An exposed β-strand poses two chemical problems at once: its backbone needs hydrogen-bond partners, and its greasy side chains need cover from water. The cell shape determination protein CcmA, from Betaproteobacteria, offers such a site, with a leucine-rich strand beside a polar loop. Here, variants of a 70-residue minibinder are ranked against it. Every structure and outcome is a computed prediction, and none comes from an assay.

The target sequence: MFGKKKTNHTPLVMSQEKFDTLIGRHAEIHGCLRLQESVRIDGKVIGNIEAPKDATISVVIGPNGEVQGDVFASRIIVAGKVSGNIHAFERVELMASALVQGDIKYASMAVEHGAKLLGLLLQVDASDAPTRSDRDAQDAIRKAQTAGSAG

The starting binder: GYMKYRVTIWGDPETGDLILIFQDEKGNYFKIRSSGDLEPNSKTFSEKSTKLSEEEAKKLIKKGKKQRKQ

Predicted complex (target, then binder):
Amino acid sequence: MFGKKKTNHTPLVMSQEKFDTLIGRHAEIHGCLRLQESVRIDGKVIGNIEAPKDATISVVIGPNGEVQGDVFASRIIVAGKVSGNIHAFERVELMASALVQGDIKYASMAVEHGAKLLGLLLQVDASDAPTRSDRDAQDAIRKAQTAGSAG
Amino acid sequence: GYMKYRVTIWGDPETGDLILIFQDEKGNYFKIRSSGDLEPNSKTFSEKSTKLSEEEAKKLIKKGKKQRKQ
């Protein structure tokens, strides 16, 4: 099922104990999912999936999973279908069965043989090496963009 | 900095290779063909791409859009 390729994929397949939330194959959810823990989605979500930036939360969309909406999380692994934009704070992995129609924002990304994508790829931190300096620069940009000091 | 590319990725039905078409900031089109996994980043785009004419790129992009999910 998984685990056919790179060493980085093996830990994800080894255990399901990292996912405190599972949305099963027959579930269809309408609305926003606000997460505080990692989730595996095997059903359908119509709406956004939002994890806070300051948490290391993974969203895994299984081979039968489908999301129509945007996904925000530190790590986003797609083996199913996403129609919408992917906003990964750290990493995106498109597995062999993935189909993504939309834009993907990422720091690092891997695409397995077989995956399909149509959209924009927006890599932040173009140096390919997210460091403390890169995070500090992103934080400064974010602070400048937020309304907290619009005075 | 950041990088922003318009990208289409699909599988070649004859070989199974990944086909990636991207357009850079200057409007040039490029192709990457990979028999293995692909890591989209500035190094991969600069080192593994082959330039395409606009006509070639548009034909390939239409092929990628027509691919069926069966």
């Amino acid at each position: 099922m998984f685990g056919k390729k790179k060493t980085n994929h093996t830990p994800l397949v080894m255990s399901q104990e990292k996912f405190d939330t599972l949305i099963g194959r027959h579930a269809e959810i309408h609305g926003c999912l606000r997460l505080q823990e990692s989730v595996r989605i095997d059903g359908k979500v119509i709406g956004n999936i939002e994890a806070p930036k300051d948490a290391t939360i993974s969203v895994v969309i299984g081979p039968n999973g489908e999301v129509q909406g945007d996904v925000f999380a530190s790590r986003i692994i797609v083996a199913g279908k996403v129609s919408g934009n992917i906003h990964a704070f750290e990493r995106v992995e498109l597995m062999a069965s993935a189909l993504v129609q939309g834009d993907i924002k990422y720091a690092s990304m891997a695409v397995e043989h077989g995956a399909k994508l149509l959209g924009l790829l927006l890599q932040v931190d173009a140096s390919d090496a997210p460091t403390r300096s890169d995070r500090d620069a992103q934080d400064a940009i974010r602070k400048a963009q937020t309304a907290g000091s619009a005075g | 900095g950041y990088m922003k590319y318009r990208v289409t990725i699909w599988g070649d039905p004859e070989t199974g290779d990944l086909i990636l078409i991207f357009q850079d900031e200057k409007g040039n089109y490029f192709k990457i063909r990979s028999s293995g996994d692909l890591e989209p980043n500035s190094k991969t785009f600069s080192e593994k791409s082959t330039k395409l004419s606009e006509e070639e790129a548009k034909k390939l992009i239409k092929k990628g859009k027509k691919q069926r999910k069966q």

The binder's first strand pairs with the target from Leu117 to Gln123, while a binder loop, residues 37 to 40, lies along target Met109 to His113. Each mutant is compared with the reference, meaning the best design so far.

Is the Ile9→Lys mutant predicted to bind the target more strongly? No, it appears to bind far more weakly. Binder Ile9, in the first strand, pairs its backbone with target Leu117 and packs against that leucine. The mutant has no reliable modelled pose, plausibly because lysine brings a charge into a greasy spot.

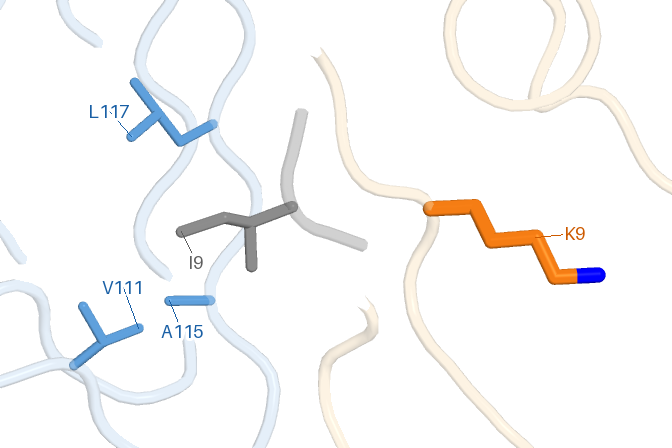
Ile9→Lys laid onto the reference pose, with the old side chain gray, the new one orange, and target Val111, Ala115 and Leu117 blue. These views use one predicted model apiece and draw its polar contacts as dashes; only those that persist from model to model count as bonds in the text.

Would Asp17→Thr likely compromise the binder's hold on the target? Yes, and probably severely. Asp17, in the binder's second strand, only grazes target His113, yet with threonine no convincing complex emerges. The contacts do not explain so large a loss.

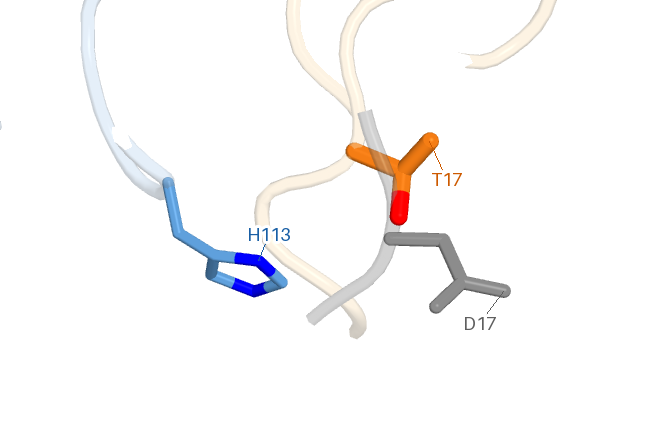
Asp17→Thr beside target His113.

Could Ile9→Arg give the binder a tighter hold? No, the predicted hold is looser. Where isoleucine rests against target Leu117, arginine leaves the binder without a dependable placement. The penalty is smaller than with lysine, but both results suggest that a long, charged side chain suits this nonpolar patch poorly.

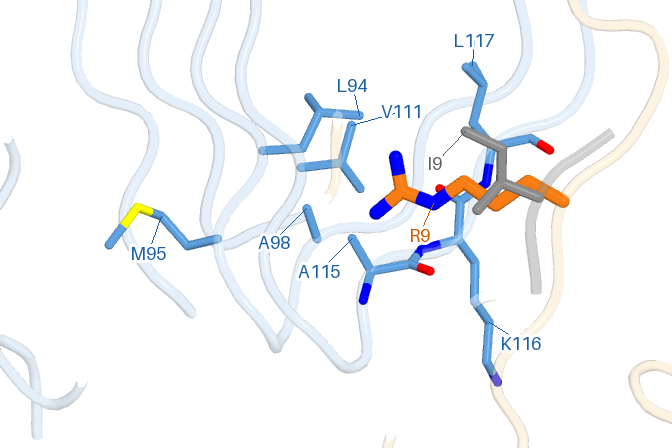
Ile9→Arg laid onto the reference pose, among target residues including Val111, Ala115 and Leu117.

Is the Asp37→Pro + Ser42→Glu mutant predicted to bind more strongly? Yes, far more strongly, and it becomes the reference. In the binder's loop, Asp37 puts a negative charge close to target Glu112. Proline keeps the packing against Glu112 without the charge, though it gives up a hydrogen bond to the backbone of target His113. Position 42, in the binder's first helix, only brushes target Gln123 before and after. Relief of repulsion and a stiffer loop are plausible reasons, but neither substitution is tested alone.

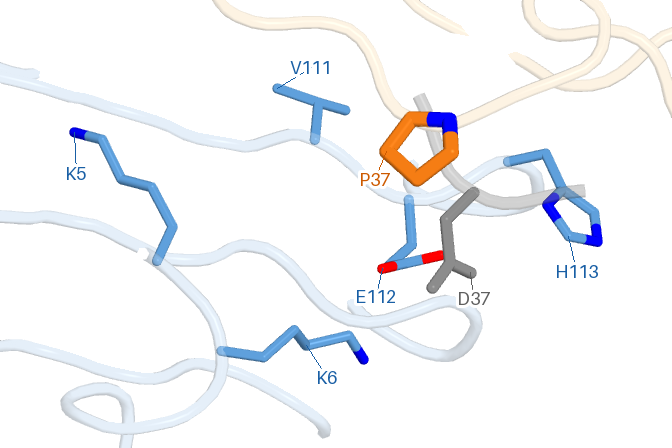
Asp37→Pro, with target residues including Val111, Glu112 and His113.

Would Lys4→Glu likely weaken the binder's grip? Yes, the predicted loss is large. Lys4, in the binder's first strand, lies against target Leu122, and the glutamate version cannot be placed with confidence. Lysine has a long hydrocarbon stem that can cover a leucine, whereas glutamate carries its charge closer in, which may account for the difference.

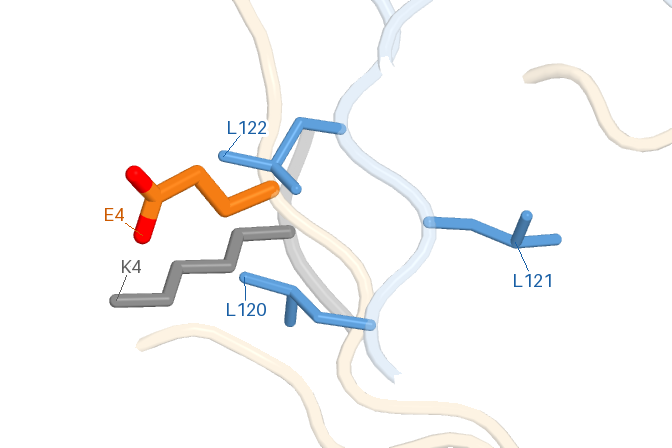
Lys4→Glu beside target Leu120, Leu121 and Leu122.

Could Tyr5→Leu + Leu18→Gln tighten the hold? No, it is predicted to be much looser. Binder Tyr5 pairs its backbone with target Leu121, and Leu18, in the binder's second strand, packs against target Val111. The mutant has no trustworthy pose. A polar amide may be a poor neighbour for valine, but the two substitutions cannot be separated here.

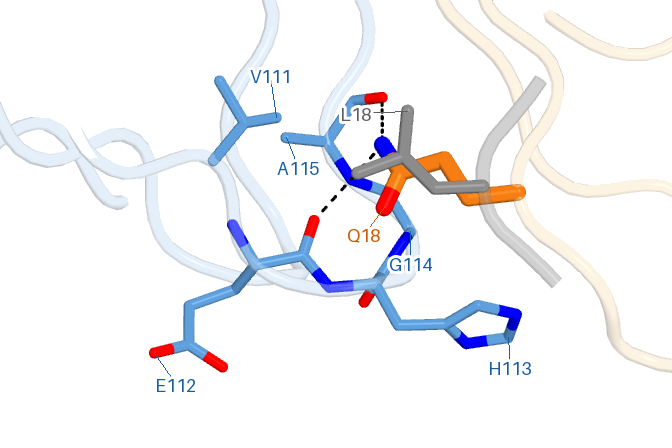
Leu18→Gln beside the target stretch from Val111 to Ala115.

Is the Glu39→Gln mutant expected to bind more strongly? No, it appears to bind more weakly. Glu39, in the binder's loop, rests on target Ala110, while glutamine loses that contact and only skims target Met109. The two side chains are similar in size, so the negative charge may matter, perhaps through attraction to nearby target Arg91.

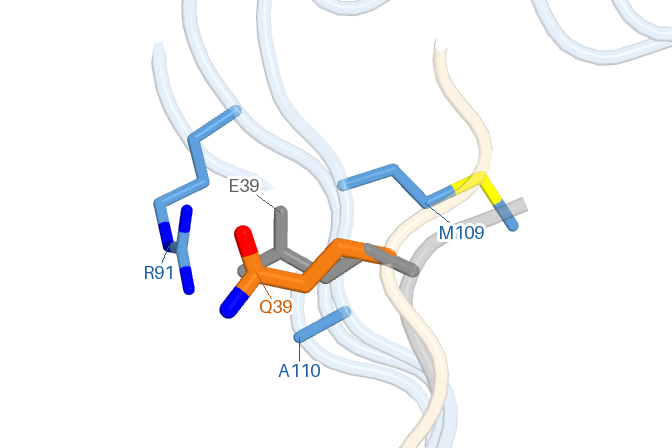
Glu39→Gln with target Arg91, Met109 and Ala110.

Would Pro40→Val likely compromise the hold? Yes, it probably would. Binder Pro40 nestles against target Met109, Val111 and Leu121. Valine keeps the backbone hydrogen bond to target Tyr106 and adds one to Met109, and binder Glu39 gains a salt bridge with target Arg91. However, the proline's packing disappears, as does that of binder Val7 on target Leu117. The new polar contacts apparently do not repay the lost nonpolar fit.

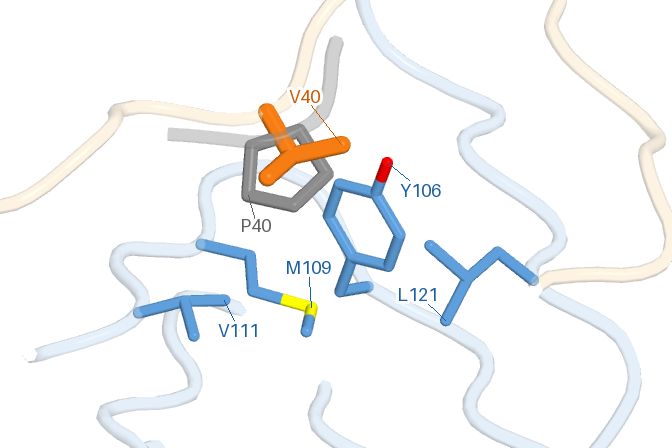
Pro40→Val, with the old binder laid onto the new pose, beside target Tyr106, Met109, Val111 and Leu121.

Could Gly11→Tyr + Gln67→Trp give a firmer grip? No, the computed grip is far weaker. Gly11, in the binder's first strand, scarcely reaches target Ala115, and Gln67, in its second helix, makes a backbone hydrogen bond to target Lys116. With both aromatics in place, no clear binding arrangement is predicted. Crowding is a reasonable guess, and either ring could be responsible.

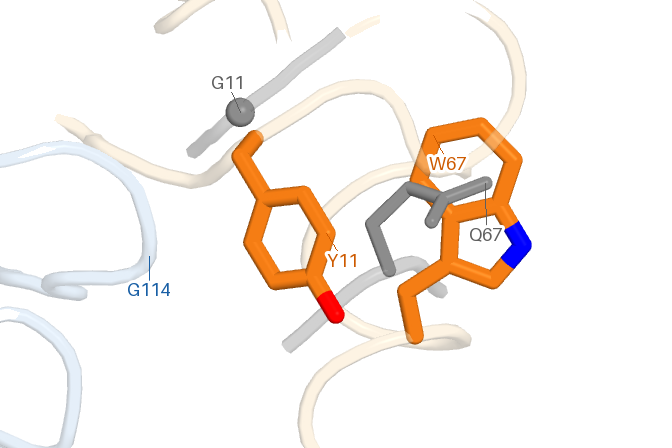
Gly11→Tyr and Gln67→Trp, shown with target Gly114.

Is the Leu38→Phe mutant predicted to bind more strongly? Yes, it appears to, and the substitution joins the reference. This binder loop residue pairs its backbone with target Val111 either way. The gains come elsewhere, as binder Leu18 now packs against target Glu112 and binder Glu39 against target Met109. The larger ring may help indirectly, by settling the loop and its neighbours against the target.

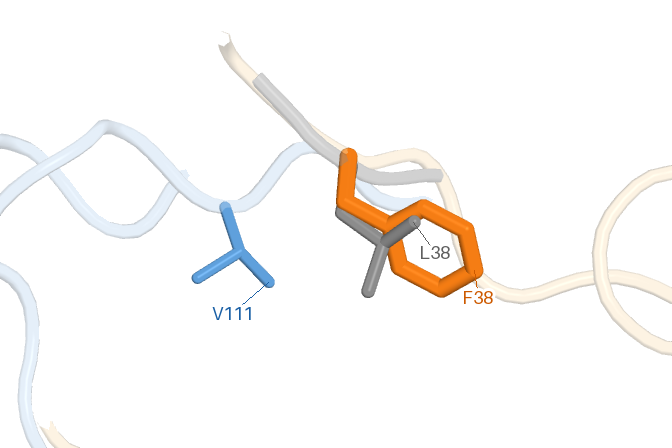
Leu38→Phe beside target Val111.

Would Tyr5→Ile + Ile9→Gln likely loosen the hold? Yes, it is expected to loosen greatly. These first-strand binder residues pair with the backbones of target Leu121 and Leu117, respectively, and the mutant yields no credible complex. A polar residue at position 9 fits the pattern seen with lysine and arginine, although losing Tyr5 may also contribute.

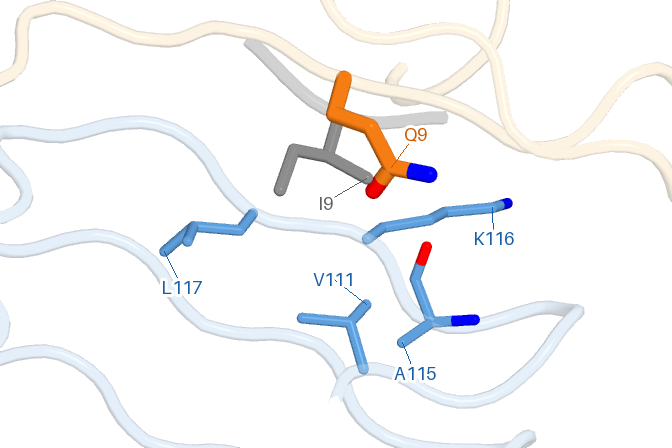
Ile9→Gln laid onto the reference pose, with target Val111, Ala115, Lys116 and Leu117.

Could Leu18→Tyr give the binder a tighter hold? No, a far looser one is predicted. Binder Leu18 fits against target Val111, Glu112 and His113, where a strand turns into a loop. With tyrosine the binder's placement becomes uncertain, possibly because a rigid ring tipped with a hydroxyl is too large or too polar for this corner.

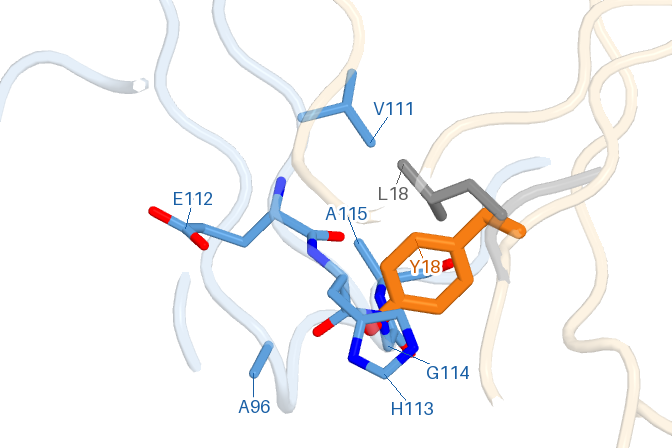
Leu18→Tyr laid onto the reference pose, with target Ala96 and Val111 to Ala115.

Is the Val7→Ile mutant predicted to bind more strongly? No, it appears to bind much more weakly. Binder Val7 sits within the paired strand, bonding to the backbone of target Gly119 and packing against target Leu117 and Leu121. Isoleucine adds just one carbon, yet no reliable pose remains. The space may be so snug that extra bulk pushes the strands apart.

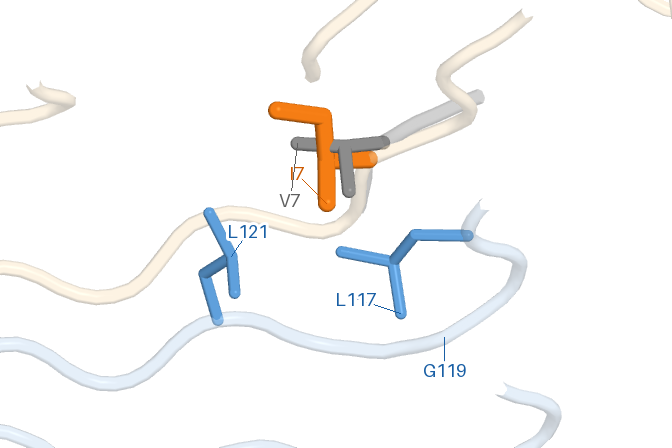
Val7→Ile with target Leu117, Gly119 and Leu121.

Would Met3→Tyr + Gly16→Phe likely compromise the hold? Yes, probably by a wide margin. Both binder residues make backbone hydrogen bonds, Met3 to target Gln123 and Gly16, in the second strand, to target His113. The mutant has no well-defined position on the target. Glycine allows close approaches and backbone shapes that phenylalanine may not, but the tyrosine could also be at fault.

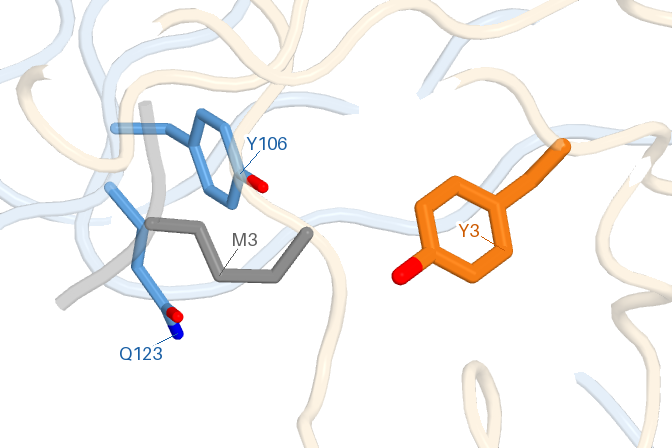
Met3→Tyr laid onto the reference pose, with target Tyr106 and Gln123.

Could Lys4→Asn strengthen the grip? No, the modelled grip is much weaker. In the current reference, binder Lys4 spans target Leu120 and Leu122. Asparagine reaches only Leu122, and binder Tyr2 loses its own contact with that leucine. A short, polar side chain seems to leave these leucines poorly covered.

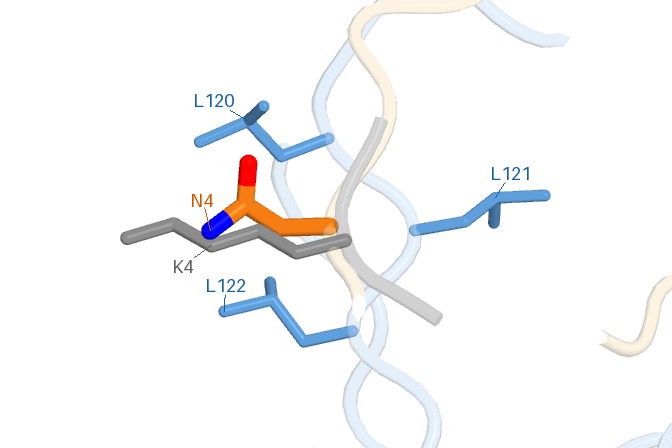
Lys4→Asn beside target Leu120, Leu121 and Leu122.

Is Lys4→Glu, now made in the reference carrying Phe38, predicted to bind more strongly? No, it again appears far weaker. This time there is a pose to inspect, and glutamate packs against target Leu120 and Leu122 just as lysine does. Those contacts do not explain the loss. Every replacement tried here removes a positive charge, so the charge may matter as well as the stem.

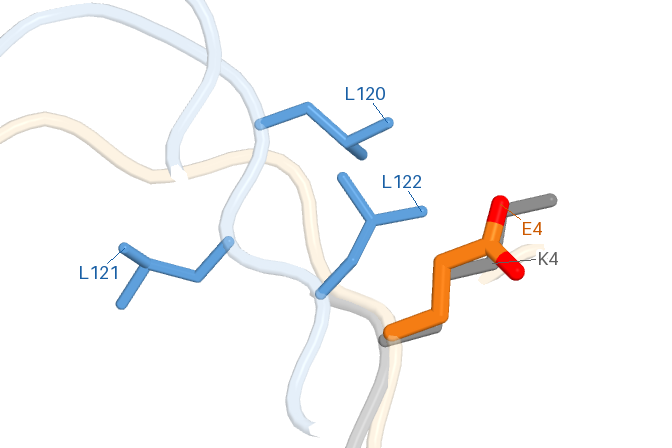
Lys4→Glu with target Leu120, Leu121 and Leu122.

Would Arg68→Phe likely compromise the binder's hold? That is unlikely: the hold would probably tighten, and this mutant becomes the reference. Arg68, in the binder's second helix, lies against target Leu99, Gln101, Lys116 and Leu118 and hydrogen-bonds to Gln101. Phenylalanine gives up that bond, keeps the packing and also reaches target Leu117. Next door, binder Gln67 trades its backbone hydrogen bond to Lys116 for packing. An uncharged ring plausibly suits this leucine-rich surface better than arginine's charged tip.

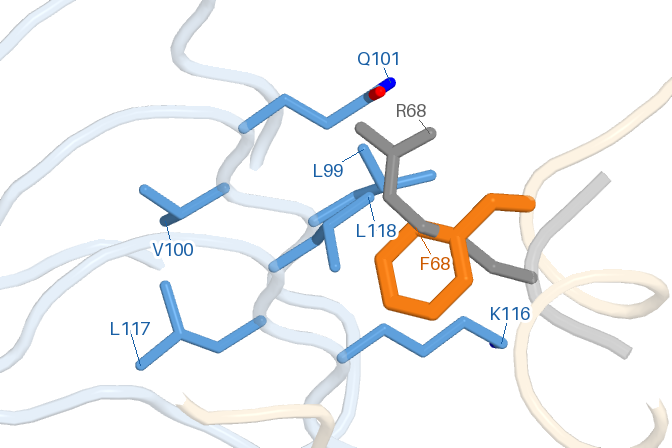
Arg68→Phe with target Leu99 to Gln101 and Lys116 to Leu118.

Could Arg6→Met give the binder a tighter hold? No, the predicted hold stays similar, so the reference keeps arginine. Arg6, in the binder's first strand, leans on target Leu120. Methionine does too and adds target Gly119, while binder Ile9 gains contact with target Val111. Arginine's stem may already supply most of the useful packing.

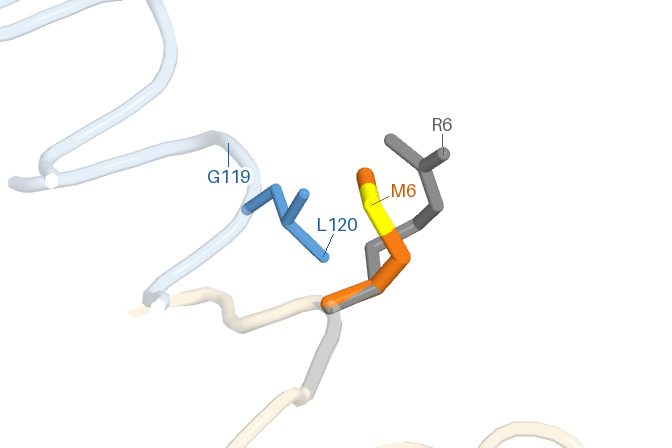
Arg6→Met beside target Gly119 and Leu120.

The best design overall carries Asp37→Pro + Leu38→Phe + Ser42→Glu + Arg68→Phe. It is predicted to bind far better than the start, with a confidently modelled interface.

Its sequence: GYMKYRVTIWGDPETGDLILIFQDEKGNYFKIRSSGPFEPNEKTFSEKSTKLSEEEAKKLIKKGKKQFKQ

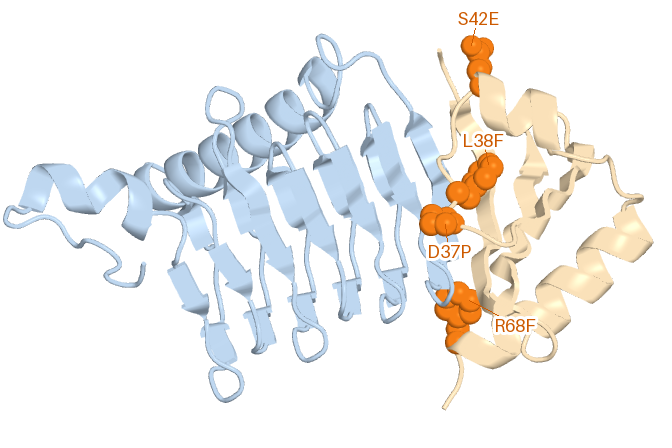
The whole final complex, with the target pale blue, the binder pale orange and the side chains that differ from the start as orange spheres.

So what does CcmA want from a binder? The predictions favor a paired strand in which binder positions 3, 5, 7 and 9 bond to the backbones of target Gln123, Leu121, Gly119 and Leu117. Around it they favor closely sized nonpolar side chains on the binder: valine at 7, isoleucine at 9 and leucine at 18. Lysine is preferred at 4, while position 6 accepts either arginine or methionine.

In the binder's loop, the favored residues are phenylalanine at 38, glutamate at 39, which forms a salt bridge with target Arg91 in the best design, and proline at 40, against target Met109, Val111 and Leu121. An uncharged proline at 37, beside target Glu112, is supported only together with glutamate at 42. On the second helix, phenylalanine at 68 covers the patch around target Leu99 and Leu118.

The predictions argue against positive charge at binder position 9, extra bulk at 7 or 18, and giving up Lys4, Glu39 or Pro40. They also favor keeping binder Asp17, however little of the target it touches.